Q: What are the two sequences?

A: The target is the addiction module toxin RelE from an unclassified Microgenomates group organism, possibly just one domain of it: MASYLVRIPRSVEKHLNKIPLPVQNRLLTALDKLNQDPSLGFKLKGKLAKYHKYRVGDYRILYAFDTKTKTIEILAIEHRQGVYK

The starting binder is a nanobody, numbered sequentially along its chain: QVQLQESGGGLEQAGDSLRLSCAASGLTDSGGTVGWFRQAPGKEREFVAYILWNSRYTYYTNSVKGRFTISRDNAKNTVYLQMNSLKPEDTAVYYCARTDESTLTPAVEAFDYWGQGTQVTVSS

In silico complex, binder last:
């Protein structure tokens, strides 16, 4: 089955580059898994139901995907403690 | 304009090694994903390997994993493909490709810029 088309927006990549390299690699490996199966994340509830999150240690990947276009949009990579809600 | 120039192709015997280079010019910023693809006669262009420029994260197609290594030289704005333990099945034109935004998708349609290709021939 063909992989989803995924791009890492410049703003997200800048934040990722500030993260220690071992954690960067774990996050990129997780993105590769989502590229193959974006349903692996947890769908959010209510008005945010278009979005999913996927946990990698103390970080979360926030994303959306479209099965018709076979695309993934990476919205944010967030540290659990460093993000206000 | 972004231009990609491959070099290093040639005729090798099975078991030999060869290093391909891909030099980029015309970049407005650094970043993106740089990949190698190959096309054997009568076949479709297939993914070989990529590297994310900034993080140096790499990914390989199964048939080359453990034999090929992709790397980059920031000072020369160049990406290399070190090909060890060459097999006749590795015979193909090898293409360098690059994206504006980084991608993890190992497919032709994800890449924006392409080189002209360099021939690698491996005899048994």
């Amino acid at each position: 089955m063909a992989s989803y088309l995924v791009r890492i927006p410049r703003s997200v990549e800048k934040h990722l580059n500030k993260i220690p390299l071992p954690v960067q690699n774990r996050l990129l490996t997780a993105l590769d898994k989502l590229n193959q199966d974006p349903s692996l994340g947890f769908k959010l509830k209510g008005k945010l139901a278009k979005y999913h999150k996927y946990r990698v240690g103390d970080y979360r990947i926030l994303y959306a995907f479209d099965t018709k276009t076979k695309t993934i949009e990476i919205l944010a990579i967030e540290h659990r403690q460093g993000v206000y809600k | 304009q972004v231009q990609l120039q491959e070099s290093g192709g040639g005729l090798e015997q099975a078991g030999d090694s060869l290093r391909l280079s891909c030099a980029a010019s015309g970049l407005t910023d650094s970043g993106g994903t740089v990949g190698w693809f190959r096309q054997a006669p009568g076949k479709e262009r297939e993914f070989v390997a990529y590297i994310l420029w900034n993080s140096r994260y790499t990914y390989y197609t199964n048939s080359v994993k453990g034999r090929f290594t992709i790397s980059r030289d920031n000072a020369k704005n160049t990406v290399y493909l070190q090909m060890n333990s060459l097999k006749p099945e590795d015979t193909a034109v090898y293409y360098c490709a690059r994206t504006d935004e980084s991608t993890l998708t190992p497919a032709v349609e994800a890449f924006d810029y392409w080189g002209q290709g360099t021939q690698v021939t491996v005899s048994s």

Q: Where does it sit?

A: CDR3 runs along the target's strand from L5 to I8, while CDR2 lies against the target's helical L28 and T29. The binder's D29 and D112 form salt bridges with the target's R10 and R7, respectively. All structures and changes in binding described here are computed, not measured.

Q: What do Y50→H in CDR2 and T103→V in CDR3 do together?

A: Y50 grazes the target's D32, and T103 hydrogen-bonds to the backbone of the target's V6. The pair is computed to be strongly unfavorable, so the start remains the incumbent, the best design so far. The variant has no reliable placement on the target, and neither substitution can be blamed individually.

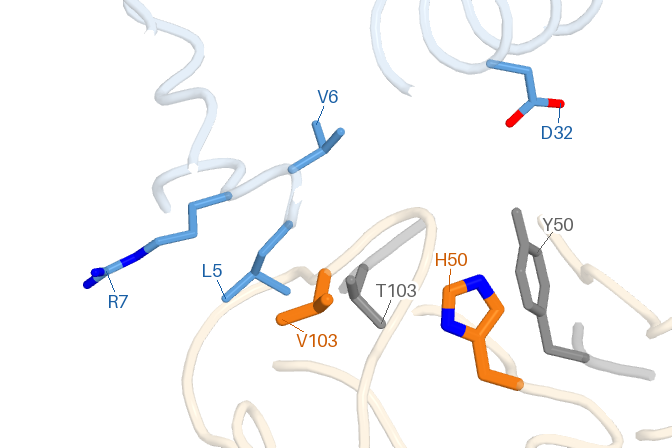
Y50→H and T103→V are shown near the target's L5, V6, R7 and D32, with old side chains gray, new ones orange and target residues blue. Here and below, any dashes link polar atoms that lie close in one sampled model; the text follows the consensus of the predictions, so the two can differ.

Q: What about S55→L with L104→M?

A: In CDR2, S55 only brushes the target's L21, Q24 and L28; in CDR3, L104 rests against the target's L31. Predicted affinity is higher, and this variant becomes the incumbent. L55 lies against the target's E13, L16 and L28. M104 contacts the target's V6, I8, L31 and D32, and its backbone hydrogen-bonds to V6 and N35. The binder's E101 gains a salt bridge to the target's R7, although T103 loses its hydrogen bond. Fuller burial of nonpolar surface probably helps, but the credit cannot be divided.

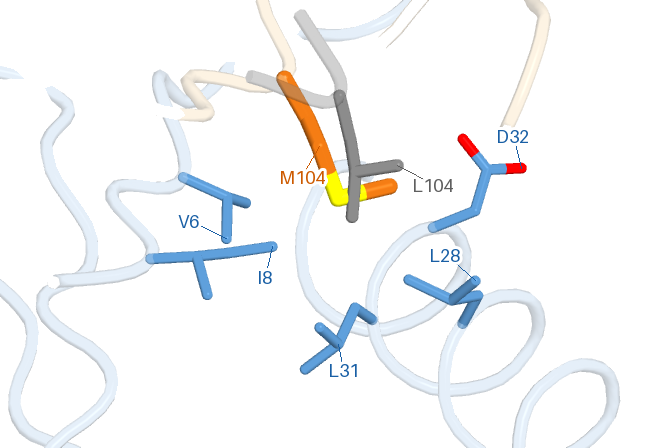
L104→M is shown among the target's V6, I8, L28, L31 and D32.

Q: And N54→K with L55→D?

A: In CDR2, N54 hydrogen-bonds to the target's E13, and L55 covers the target's E13, L16 and L28. The result is a far poorer predicted binder and is set aside. No dependable pose emerges. Aspartate would put a negative charge against leucines and a glutamate, a plausible cause, though the lysine may contribute.

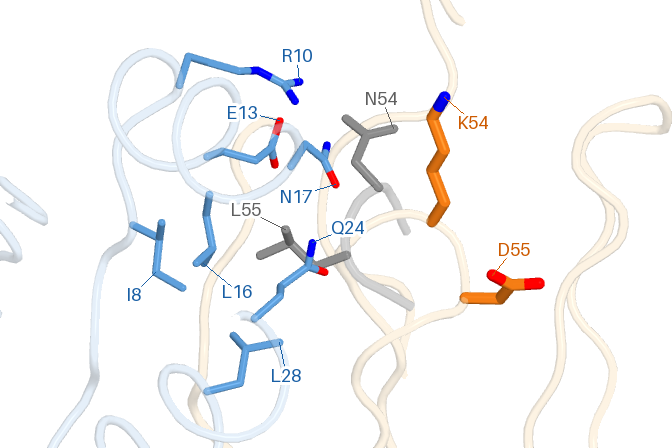
N54→K and L55→D, laid onto the earlier design's pose, are shown near the target's E13, L16 and L28.

Q: How do S102→L and T103→V fare?

A: S102 pairs its backbone with the target's I8 and hydrogen-bonds to the target's E13, while T103 now leans on the target's L5. The modelled interaction gets weaker, so neither is kept. L102 retains the backbone pairing and touches E13 without a hydrogen bond, and V103 meets the target's L5 and R7. The binder's N54 stops nestling against E13, and its D100 loses a backbone bond to the target's R10, suggesting that the new shapes disturb their neighbors.

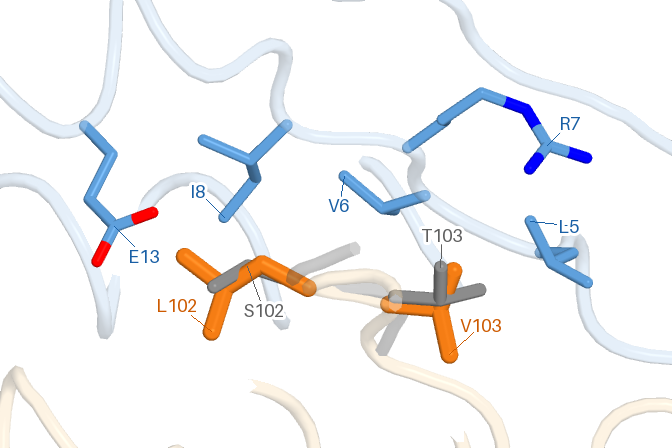
S102→L and T103→V are shown beside the target's L5, R7, I8 and E13.

Q: What happens with G32→P and N54→D?

A: G32, in CDR1, skims the target's R10, and N54 has its hydrogen bond to the target's E13. Predicted affinity is much lower, and the incumbent stays. P32 makes no lasting contact, and D54 brings a negative charge close to E13. Repulsion is a likely cause, although proline may also distort its loop.

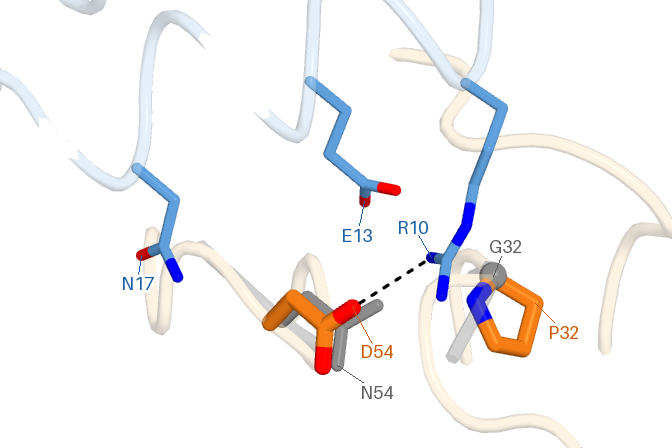
G32→P and N54→D are shown near the target's R10, E13 and N17.

Q: What does A107→R do?

A: A107, in CDR3, has no consistent contact with the target. The substitution is predicted to be helpful and is carried forward. R107 hydrogen-bonds to the backbone of the target's S3, T69 and K70, and lies along the target's L5 and K70. Arginine's length and multiple hydrogen-bond donors probably let it reach backbone oxygens that alanine cannot.

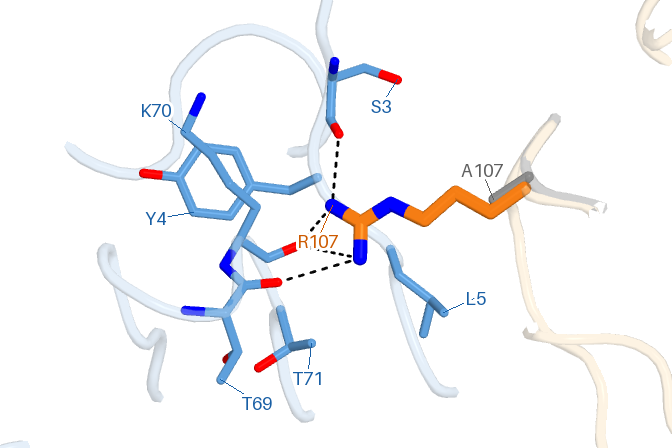
A107→R is shown with the target's S3, L5, T69 and K70.

Q: And R107→H?

A: R107 holds those backbone bonds to the target's S3, T69 and K70. The change is computed to be unfavorable, so arginine stays. H107 merely grazes the target's A2 and S3. Histidine can donate hydrogen bonds too, but it seems too short to make these.

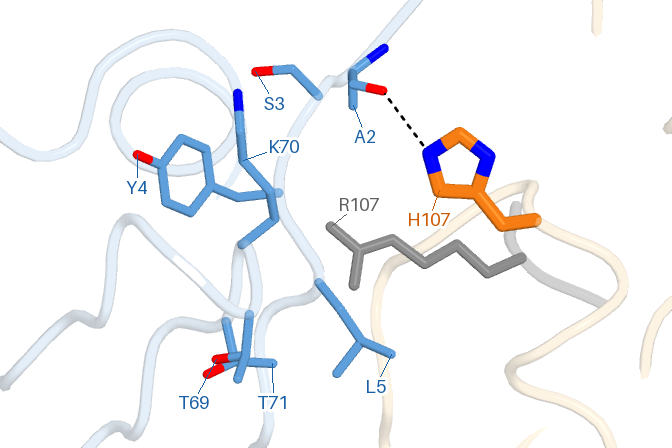
R107→H is shown near the target's A2, S3, T69 and K70.

Q: What about S102→I with T103→V?

A: S102 bonds to the target's I8 backbone and to its E13, and T103 touches the target's L5. This variant is a better predicted binder and takes over as incumbent. I102 keeps the backbone pairing and fits against the target's I8, R10 and E13; V103 meets the target's L5 and R7. The binder's Y57 and Y59 gain contact with the target's D32, while its D29 loses the salt bridge to R10.

Isoleucine and valine branch close to the backbone and favor extended strands, which may suit this stretch. The earlier leucine variant also had V103, hinting that shape at 102 matters, but it lacked R107, so the comparison is imperfect.

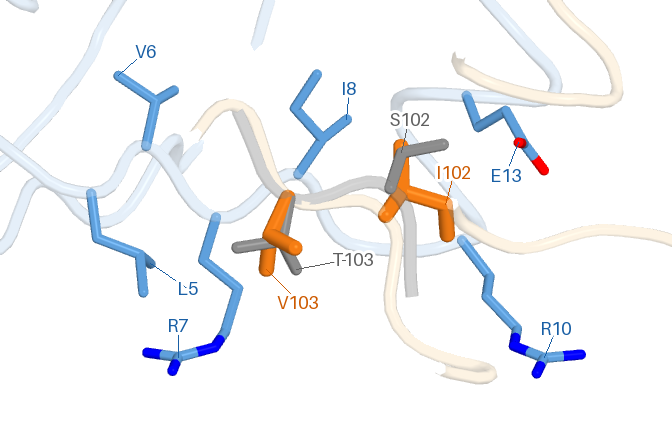
S102→I and T103→V are shown along the target's L5, R7, I8, R10 and E13.

Q: How does A110→D fare?

A: A110, in CDR3, by now just brushes the target's L5. Predicted affinity is lower, and alanine is retained. D110 presses against L5, while the binder's R107 loses its bond to the target's S3 and its snug contact with K70. A carboxylate is a poor partner for leucine, and it may also draw the arginine out of place.

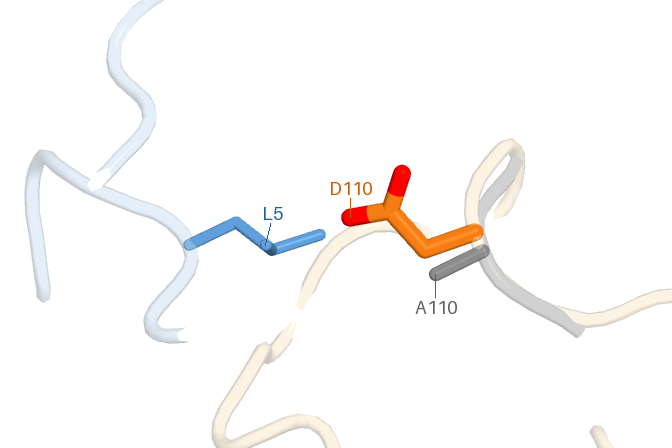
A110→D is shown beside the target's L5.

Q: And G31→T together with A110→D?

A: G31, in CDR1, makes no stable contact, and A110 lightly touches the target's L5. The pair is predicted to be harmful and is dropped. T31 reaches the target's R10, and the binder's D29 regains its salt bridge there, but D110 again meets L5 and the binder's R107 again loses contacts. Since A110→D does similar harm alone, it is the likely cause.

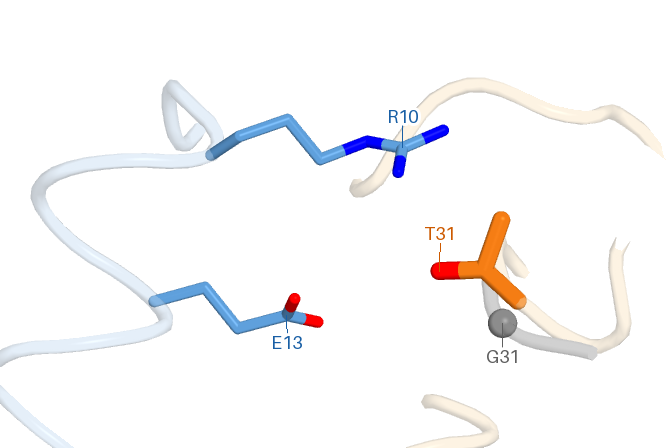
G31→T is shown near the target's R10 and E13.

Q: What about G31→T with D100→E?

A: G31 has no regular partner, and D100, in CDR3, hydrogen-bonds through its backbone to the target's R10. Predicted affinity is about the same, so the incumbent stands. T31 touches R10 and the binder's D29 salt bridge returns, while E100 only skims R10. These shifts may offset each other, or each may matter little.

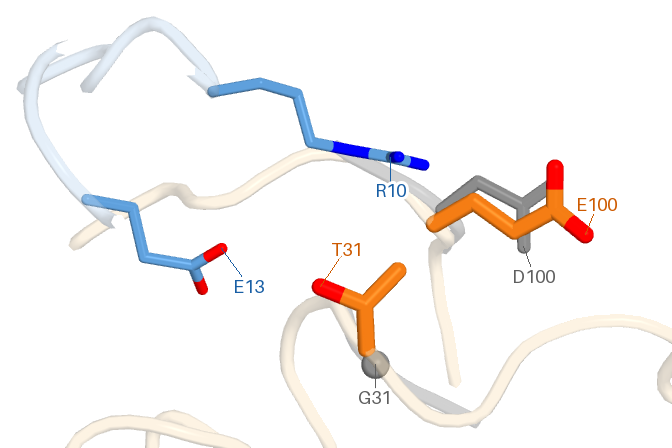
G31→T and D100→E are shown near the target's R10 and E13.

Q: What comes of R107→V and A110→L?

A: R107 bonds to the backbone of the target's S3, T69 and K70, and A110 grazes the target's L5. The modelled interaction gets much weaker, and both are discarded. V107 has no lasting hold on the target. L110 contacts L5, but the binder's V103 loses touch with the target's R7. Valine cannot replace arginine's hydrogen bonds, and leucine may add crowding.

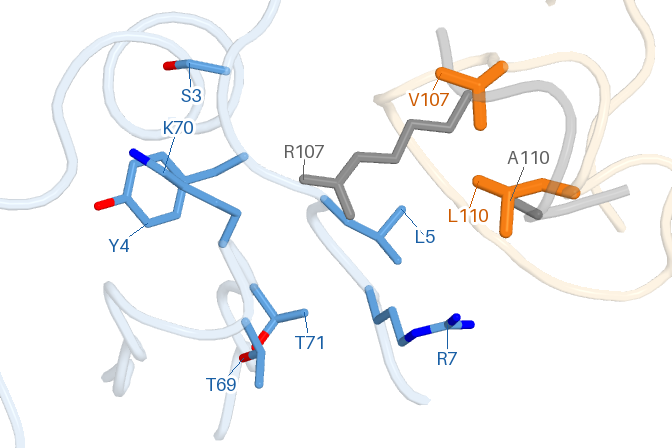
R107→V and A110→L are shown with the target's S3, L5, R7, T69 and K70.

Q: And D100→K with V108→P?

A: D100 has its backbone bond to the target's R10, while V108, also in CDR3, makes no consistent contact. The pair is predicted to be harmless but brings no gain, so it is not adopted. K100 only brushes R10, and P108 stays clear of the target. That a charge reversal is tolerated suggests the charge at 100 contributes little.

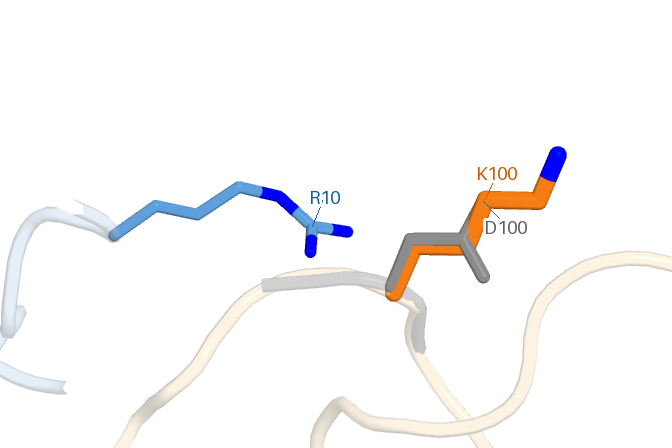
D100→K is shown near the target's R10.

Q: What does V34→A do?

A: V34, in CDR1, has no regular contact with the target. The modelled interaction is essentially unchanged, and the incumbent keeps valine. A34 makes no such contact either, which probably explains the indifference.

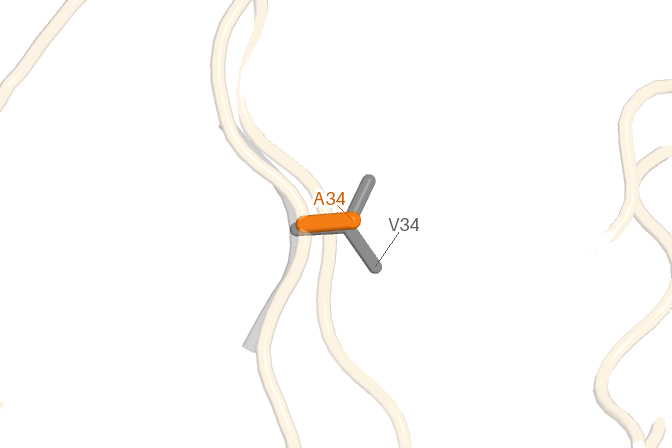
V34→A is shown with no target residue close enough to be drawn.

Q: And G31→T alone?

A: G31 does not steadily engage the target. The substitution is computed to be neutral and is left out. T31 rests against the target's R10, so an added contact need not raise predicted affinity. This also suggests that D100→E, its earlier partner, has little effect.

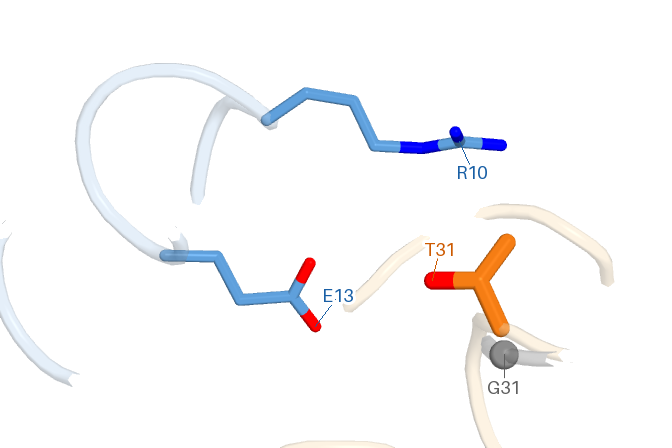
G31→T alone is shown beside the target's R10 and E13.

Q: What about N54→Q with R107→I?

A: N54 hydrogen-bonds to the target's E13, and R107 to the backbone of the target's S3, T69 and K70. This is a poorer predicted binder, and the incumbent remains. Q54 touches E13 without the hydrogen bond, and I107 just grazes S3. Losing arginine's bonds fits the other replacements at 107, though the glutamine may share the blame.

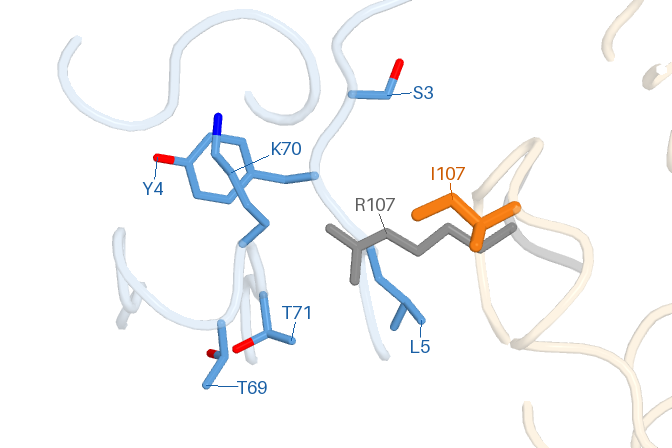
R107→I is shown near the target's S3, L5, T69 and K70.

Q: Which design is best overall?

A: The one carrying S55→L, S102→I, T103→V, L104→M and A107→R. It is a far better predicted binder than the start, and its interface is modelled with confidence: QVQLQESGGGLEQAGDSLRLSCAASGLTDSGGTVGWFRQAPGKEREFVAYILWNLRYTYYTNSVKGRFTISRDNAKNTVYLQMNSLKPEDTAVYYCARTDEIVMTPRVEAFDYWGQGTQVTVSS

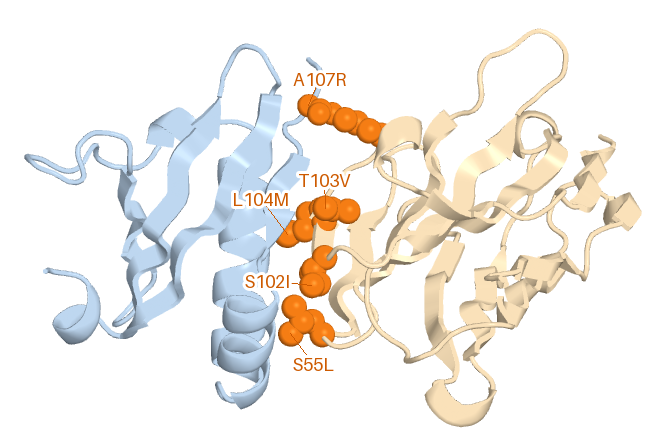
The whole final complex is shown with the target pale blue, the binder pale orange and side chains that differ from the start as orange spheres.

Q: What does this target want from a binder?

A: The predictions favor a CDR3 that pairs its backbone with the target's V6 and I8, with isoleucine at 102, valine at 103 and methionine at 104 covering the nearby nonpolar surface. These gains come from paired substitutions, so individual shares are uncertain. The clearest single preference is arginine at 107, reaching the backbone of the target's S3, T69 and K70. In CDR2, the favored design has a neutral hydrogen-bond donor, N54, facing the target's E13, and a nonpolar L55 against the target's L16 and L28. The binder's Y57 and Y59 meet the target's D32, and its E101 pairs with the target's R7.

Binder positions 31, 34, 100 and 108 appear tolerant of the changes tried. The predictions disfavor shorter side chains at 107 and aspartate at 110, and, on evidence from pairs only, charges at 54 and 55, leucine at 102 or 110, proline at 32 and histidine at 50.